Side-chain changes in an antibody Fv designed against an archaeal riboflavin kinase

The target was riboflavin kinase from an unclassified Candidatus Bathyarchaeota organism: MFHYFGEGTLPETLVIKGKVFSGSGEGAKYVKLPWVKKQIAAKCGFTPYPGTLNVRLVEKNFVLKDLAKKVKAVEISSKEGFCRGVCFRAIFKDSTECVIVLPEITGYPDNIVEIVAPVNLREKFGLKDGETVEVKIVLE

The starting Fv comprised heavy-chain (HC) and light-chain (LC) variable domains: VH: EVQLVESGGGLVQPGGSLRLSCSASGFDDDDDDLHWVRQVPGKGLVWISFTDVAGGSTAYADSVRGRFIISRDNAKNTLYLEMNNLRGEDTAVYYCAREEGALRDWGQGTLVTVSS VL: DIQLTQSPDSLAVSLGERATINCKSSQSLLSGWLGAELLNWYQQRPGQPPRLLIHWAKNRASGVPDRFSGSGFGTDFTLTITSLQAEDVAIYYCQQSKGERLTFGQGTKLEIK

Computed backbone of the complex, before any changes:
Amino acid sequence: MFHYFGEGTLPETLVIKGKVFSGSGEGAKYVKLPWVKKQIAAKCGFTPYPGTLNVRLVEKNFVLKDLAKKVKAVEISSKEGFCRGVCFRAIFKDSTECVIVLPEITGYPDNIVEIVAPVNLREKFGLKDGETVEVKIVLE
Amino acid sequence: EVQLVESGGGLVQPGGSLRLSCSASGFDDDDDDLHWVRQVPGKGLVWISFTDVAGGSTAYADSVRGRFIISRDNAKNTLYLEMNNLRGEDTAVYYCAREEGALRDWGQGTLVTVSS
Amino acid sequence: DIQLTQSPDSLAVSLGERATINCKSSQSLLSGWLGAELLNWYQQRPGQPPRLLIHWAKNRASGVPDRFSGSGFGTDFTLTITSLQAEDVAIYYCQQSKGERLTFGQGTKLEIK
């Protein structure tokens, strides 16, 4: 089960900001794959809502793939013929445990993060395209 | 070992209603979006609708939106299609199918005939 | 909706020969997110439900003989059946999963000459 440490021992985090936008829906197709769903549940501690929240980063100096060099990402193994991915544990708006999913493909944009959570984040927080949001990446 | 069995087809008059069932077994509840696909005799396959495991996410083809209602009862491992205001063009064999990367498992189909 | 057009509508091929079926999509089926072409192939023998042959353009489903193969990129896809056998008499359909709503090609009827 993924959760915070107690109130006096919060994990080290990195805060990033970005603007919500509407993607192609293809992240949802990835999360729906049975072996992806099962691995997120087993490795990250929650059953994912079958969708992603797409966020375009406002920070010019942050590169998500460089983060994998500093922290141990959770690996999502592939089934033959399908892509692999990695997940970074995160907290959305200081309340909802989630993961940032990064597919292992050449040319994936450096300034986009896709967030997977146990709930529909747009509905839970009433998010609209263009709205700025904060995500805290857990550094461990 | 996955089995999908449709039932509830039959002859119905235009404007009538019919409820199809699909009994499912042999797979984990966590794995599956379930779909309805129909086929007019002698014609091609046409996708109708799907629902996810929780029943909270659904979609419909334009030709049936507002008239057909997909639902599932996971305790009974059963997928349903409520068909209302039936028309002649709804005459078809109706298949249920389980998605696992693609439509991997299919039932045998049940025939719905809409005729006076 | 994404339209899929198969060619030919029907073909007759001698036992042991090669059959080639094409599927053209009205738009690219490439998922940059998934790194894959979201195009599937199904076989439907007379009187039977469809059976999955190929998922995501090139990946044979379990239990499908290796004489079936899929290829293609973007908008143009091909199903190839080598060493044709009598049990391969069927209608073959392509189907896309890129759009919100699934669509099928119109089907290609394969017969033994």

The site centred on a helical stretch bearing Glu26, Lys29, Tyr30 and Lys32, together with neighbouring strands and loops. LC Trp33 lay against Tyr30, Val101 and Pro103, among others. Antibody residues are marked HC or LC throughout, unmarked residues belong to the target, and numbering is sequential along each chain. All structures and effects on binding described here were computed, not measured.

The first mutant combined HC D31E with LC L34Y. HC Asp31 had grazed Lys37, while LC Leu34 had rested against Lys29, Tyr30 and Cys83. Predicted affinity decreased relative to the starting design. No reliable pose emerged, so the contacts offered no explanation, although a tyrosine may have been too bulky for the leucine's place.

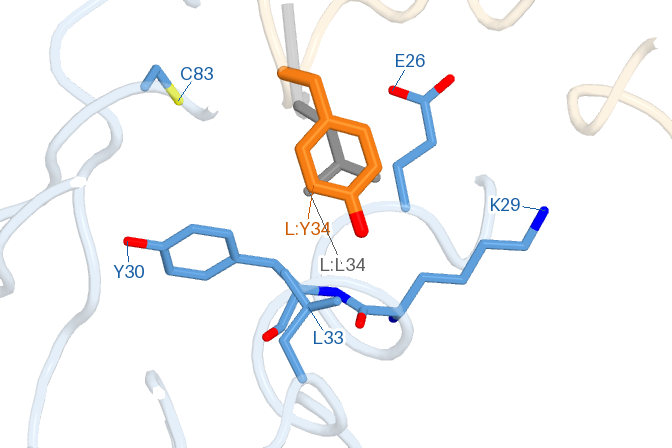
LC L34Y, with the old side chain in gray, the new one in orange, and target residues including Lys29, Tyr30 and Cys83 in blue. Here and below, any dashes link polar atoms that lie close in one sampled model; some don't hold up in repeat predictions, and the text doesn't count them.

LC S31H and LC L34F replaced the same leucine along with a serine that had hydrogen-bonded to Glu26. In the calculations, this mutant looked like a step backward. Its placement was uncertain, but two larger rings may have fitted poorly against the helix.

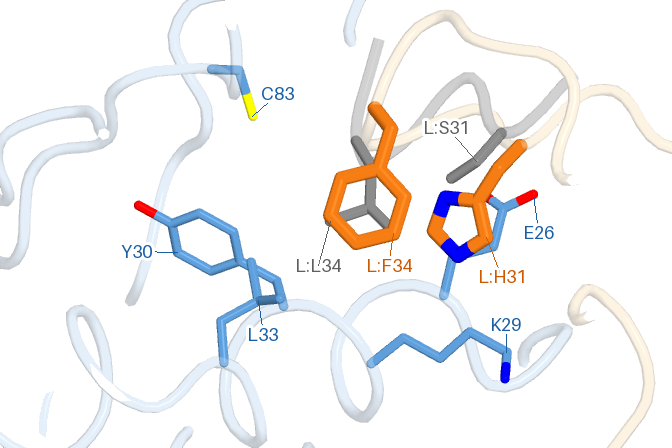
LC L34F and LC S31H beside Glu26, Lys29 and Tyr30.

LC G35S and LC E100R altered a glycine that had only brushed Ile105 and a glutamate with no lasting target contact. With both installed, the Fv was predicted to be a far superior binder, and it became the current lead. LC Ser35 hydrogen-bonded to the backbone of Gly81 and Cys83 and touched Phe82, while LC Arg100 lay along Ser22, Gly23 and Ser24. The HC gained contacts with Tyr49 and Pro50, although LC Trp33 lost a hydrogen bond to Glu114. Gripping two target loops probably helped, but the changes could not be credited separately.

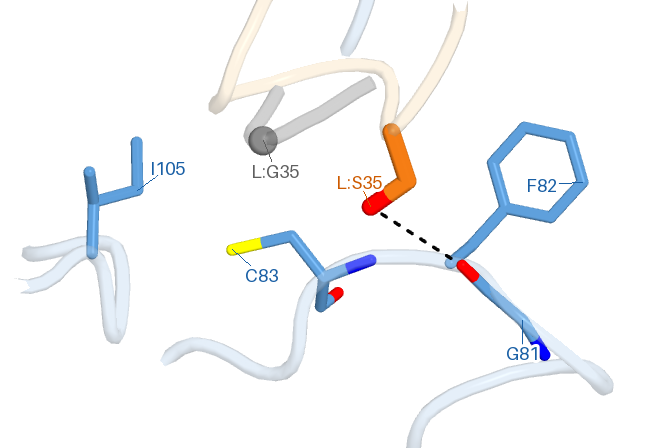
LC G35S beside Gly81, Phe82, Cys83 and Ile105.

LC L34E and LC S35F replaced the leucine, now against Lys29, Tyr30 and Leu33, and the backbone-bonding serine. The calculations indicated that the pair strongly disfavored complex formation, and they gave no dependable pose. Glutamate plausibly put a charge where nonpolar packing was needed, and a phenylalanine side chain could not supply the serine's hydrogen bonds.

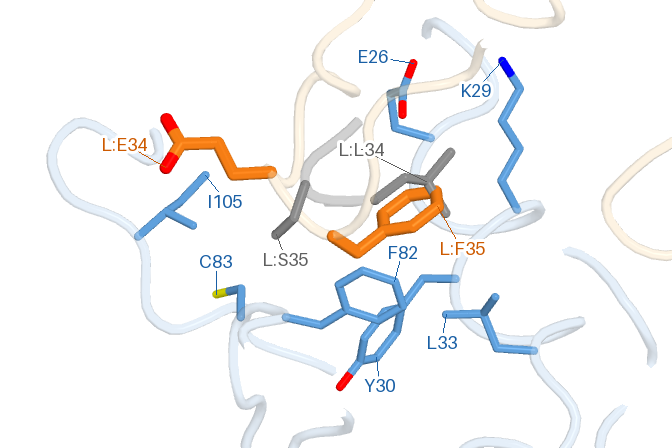
LC S35F and LC L34E among Lys29, Tyr30, Leu33, Phe82 and Cys83.

HC E99L and LC S35A changed a glutamate salt-bridged to Lys29 and the serine bonded to Gly81 and Cys83. Modelled affinity fell sharply against the current lead. HC Leu99 made no persistent contact, and LC Ala35 kept only the packing against Phe82. Losing the carboxylate, the hydroxyl or both was the likely cause.

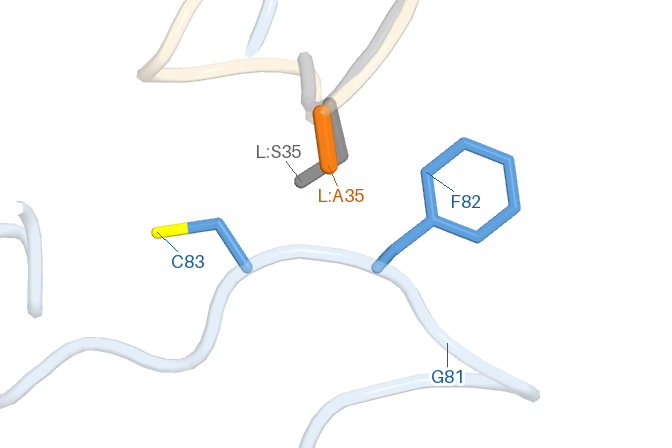
LC S35A with Gly81, Phe82 and Cys83.

LC L34R and LC K98Q exchanged the leucine on Lys29, Tyr30 and Leu33 and a lysine lying against Glu26. Computationally, the mutant looked like a large step backward. It could not be placed with confidence, though an arginine so near Lys29 might have been repelled.

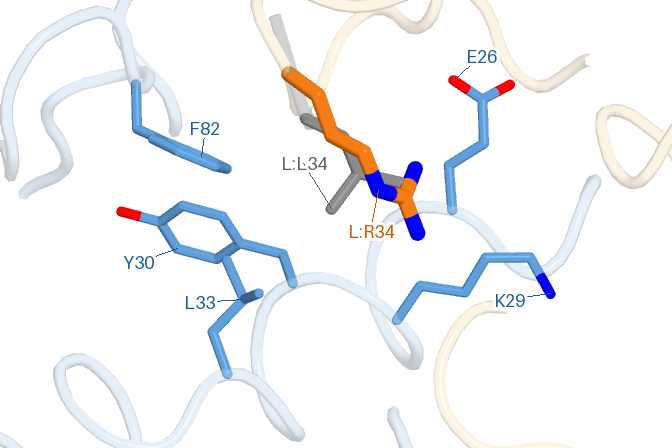
LC L34R, laid onto the earlier design's pose, near Lys29, Tyr30 and Leu33.

LC S35M and LC W56I changed two residues that had touched Phe82, the serine also bonding to the adjacent backbone. With these in place, the Fv was expected to be a far inferior binder. No trustworthy pose was obtained, but removing both a hydroxyl and a broad aromatic face may have released this loop.

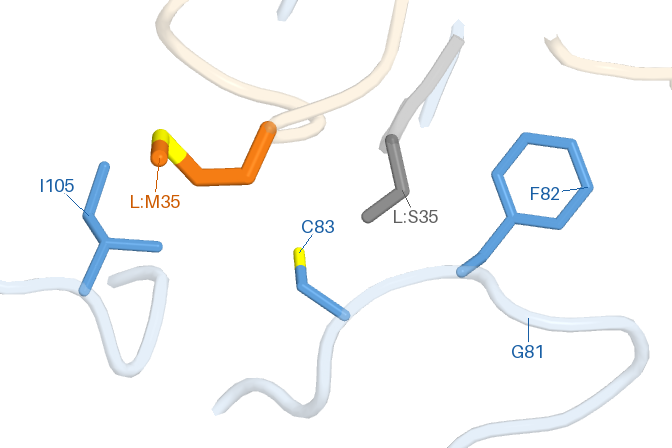
LC S35M near Gly81, Phe82, Cys83 and Ile105.

HC V53G and HC A54G removed a valine resting on Tyr49 and Pro50 and an alanine that had met Tyr49 through packing and a backbone hydrogen bond. The calculations indicated that these changes favored complex formation, and the mutant became the current lead. The glycines themselves hardly reached the target. Instead, HC Asp52 packed against Tyr49, the HC Gly56 backbone bonded to that tyrosine, and HC Ser57 bonded to Asn120, while LC Ser35 lost its packing with Phe82. A slimmer, more flexible loop probably let neighbouring residues settle closer.

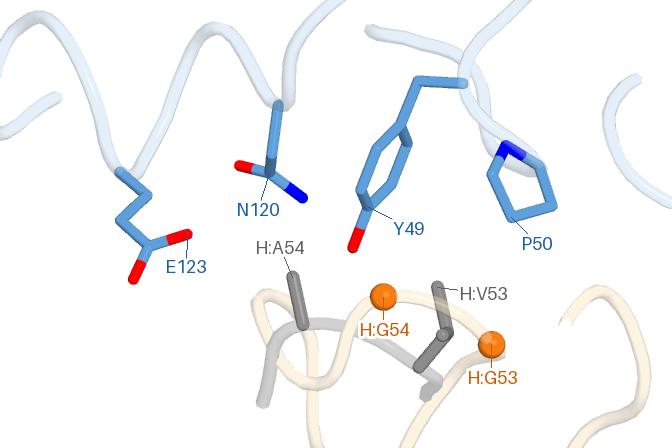
HC A54G and HC V53G with Tyr49, Pro50, Asn120 and Glu123.

HC D52P and HC T58I replaced the aspartate, which both touched and hydrogen-bonded to Tyr49, and a threonine without a regular target partner. Predicted affinity dropped far below that of the current lead. Neither new residue engaged the target steadily. New backbone bonds formed elsewhere, but HC Gly56, HC Ser57 and LC Arg100 lost hydrogen bonds. Proline may have reshaped the loop besides removing a polar contact.

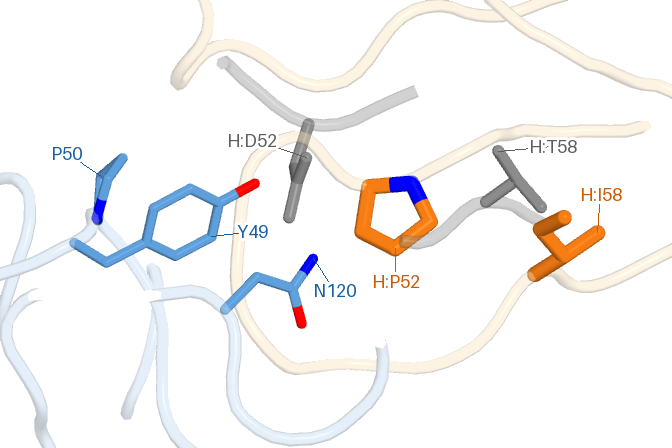
HC D52P and HC T58I with Tyr49, Pro50 and Asn120.

HC D33L and LC R100F changed an aspartate salt-bridged to Lys32 and the arginine, which lay against Ser24 and bonded to it backbone to backbone. The modelled mutant looked like a major setback. No well-defined pose resulted, though hydrophobic side chains were presumably poor partners for a lysine's charge and a polar loop.

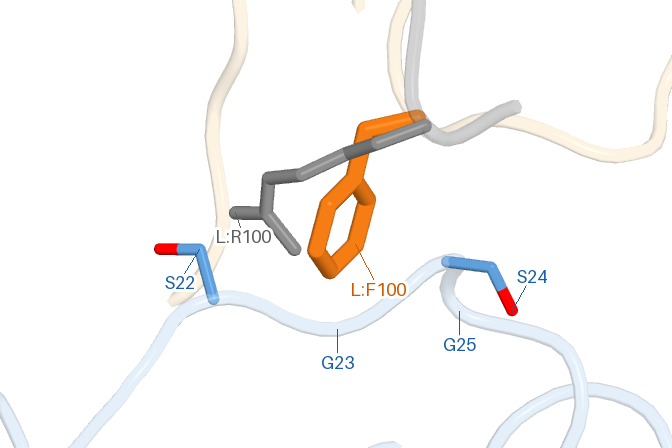
LC R100F, laid onto the earlier design's pose, beside Ser22, Gly23, Ser24 and Gly25.

HC D31Y and HC G56T replaced an aspartate that by then touched Pro50 and formed a salt bridge with Lys37, and the glycine bonded to Tyr49. With both installed, the Fv was predicted to be an inferior binder. HC Tyr31 lay on Tyr49 and Pro50, while HC Thr56 bonded to Asn120 and touched Arg122 and Glu123. These gains apparently did not repay the loss of the salt bridge and of the hydrogen bonds from HC Ser57 and LC Arg100.

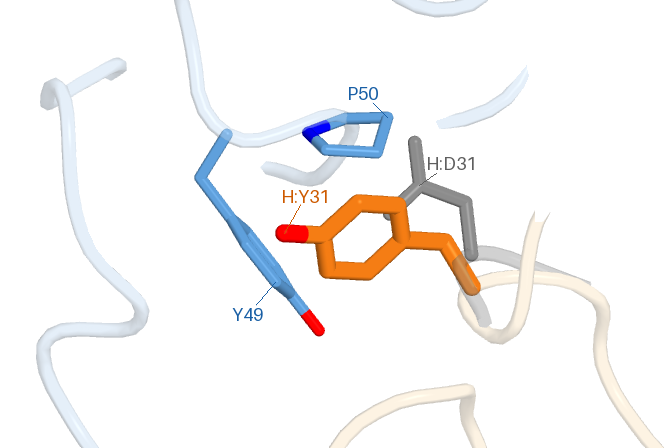
HC D31Y near Tyr49 and Pro50, with the old binder laid onto the new pose.

HC D52E, LC L34F and LC S35N altered the aspartate bonded to Tyr49, the leucine on Lys29 and Tyr30, and the serine bonded to Gly81. According to the calculations, the combination strongly disfavored complex formation. The Fv shifted: HC Glu52 paired with Lys32, LC Phe34 met Glu26, Lys29 and Tyr30, and LC Asn35 touched Ile105. Hydrogen bonds to Tyr49, Gly81 and Asn120 disappeared, suggesting that the larger side chains did not fit the earlier arrangement.

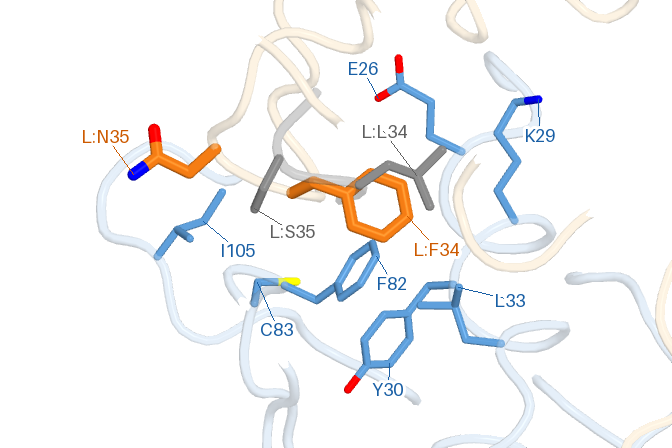
LC L34F and LC S35N among Glu26, Lys29, Tyr30, Phe82 and Ile105.

HC G55W and LC R100Y replaced a glycine in glancing contact with Tyr49 and the arginine on Ser24. Computed affinity decreased greatly relative to the current lead. HC Trp55 rested on Tyr49 and Asn120, and LC Tyr100 touched Gly25 without bonding to Ser24. HC Asp52 and HC Gly56 lost their bonds to Tyr49, perhaps displaced by the tryptophan.

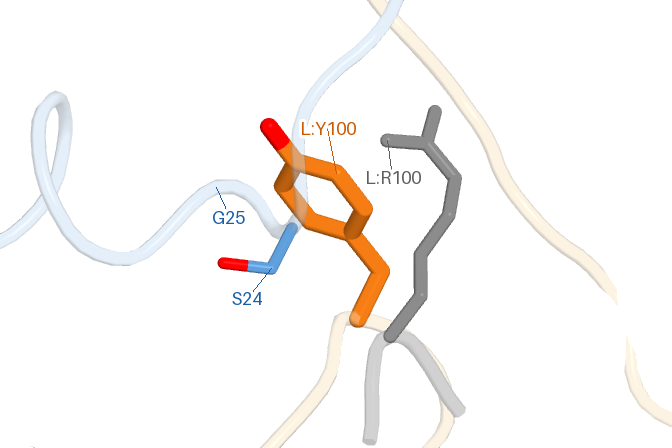
LC R100Y near Ser24 and Gly25, with the old binder laid onto the new pose.

HC D28T, HC D30N and LC G99E changed two aspartates lacking stable target contacts and a glycine that had skimmed Ser24. In the predictions this mutant looked like an improvement, and it became the current lead. HC Thr28 stayed unengaged, while HC Asn30 and LC Glu99 only grazed Pro50 and Ser24, respectively. LC Arg100 gained contact with Gly25, and LC Lys98 lost a salt bridge to Glu26. These contacts did not readily explain the gain.

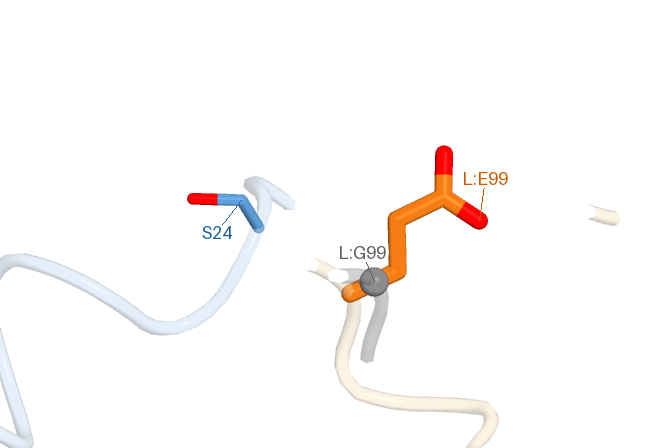
LC G99E beside Ser24.

The best design therefore carried HC D28T, D30N, V53G and A54G with LC G35S, G99E and E100R. It had a confidently modelled interface and was predicted to bind far better than the starting Fv.

Its sequence was: VH: EVQLVESGGGLVQPGGSLRLSCSASGFTDNDDDLHWVRQVPGKGLVWISFTDGGGGSTAYADSVRGRFIISRDNAKNTLYLEMNNLRGEDTAVYYCAREEGALRDWGQGTLVTVSS VL: DIQLTQSPDSLAVSLGERATINCKSSQSLLSGWLSAELLNWYQQRPGQPPRLLIHWAKNRASGVPDRFSGSGFGTDFTLTITSLQAEDVAIYYCQQSKERRLTFGQGTKLEIK

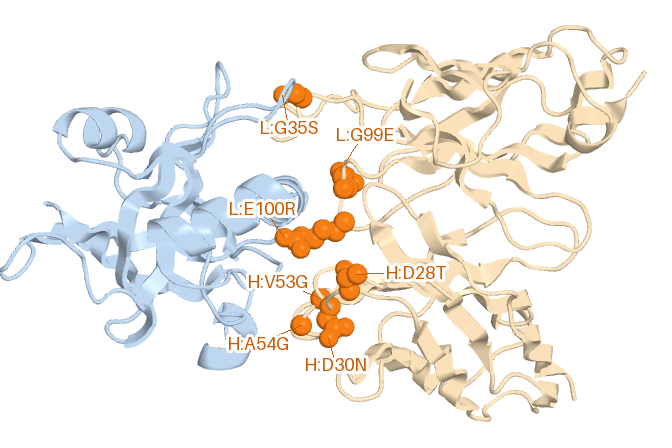
The whole final complex, with the target in pale blue, the Fv in pale orange and the side chains that differ from the start as orange spheres.

Overall, the predictions favored a compact nonpolar centre surrounded by polar contacts. LC Trp33 lay against Tyr30, Val101, Pro103, Ile105 and Tyr108, LC Leu34 against Lys29 and Tyr30, and LC Trp56 against Phe82. Acidic side chains met the target's lysines: HC Asp29 and HC Asp31 at Lys37, HC Asp33 at Lys32, and HC Glu99 at Lys29. The preferred designs also had small hydroxyl-bearing residues, LC Ser31 for Glu26 and LC Ser35 for the Gly81 backbone, with LC Arg100 along Gly23 to Gly25. A glycine-rich loop presented HC Asp52 and HC Ser57 to Tyr49 and Asn120.

The predictions disfavored mutants with aromatic or charged replacements for LC Leu34, any tested substitute for LC Ser35 or HC Asp52, aromatics in place of LC Arg100, added bulk at HC Gly55 or HC Gly56, or loss of the lysine-facing carboxylates. Because every mutant combined changes, these preferences were firmer for the combinations than for any single residue.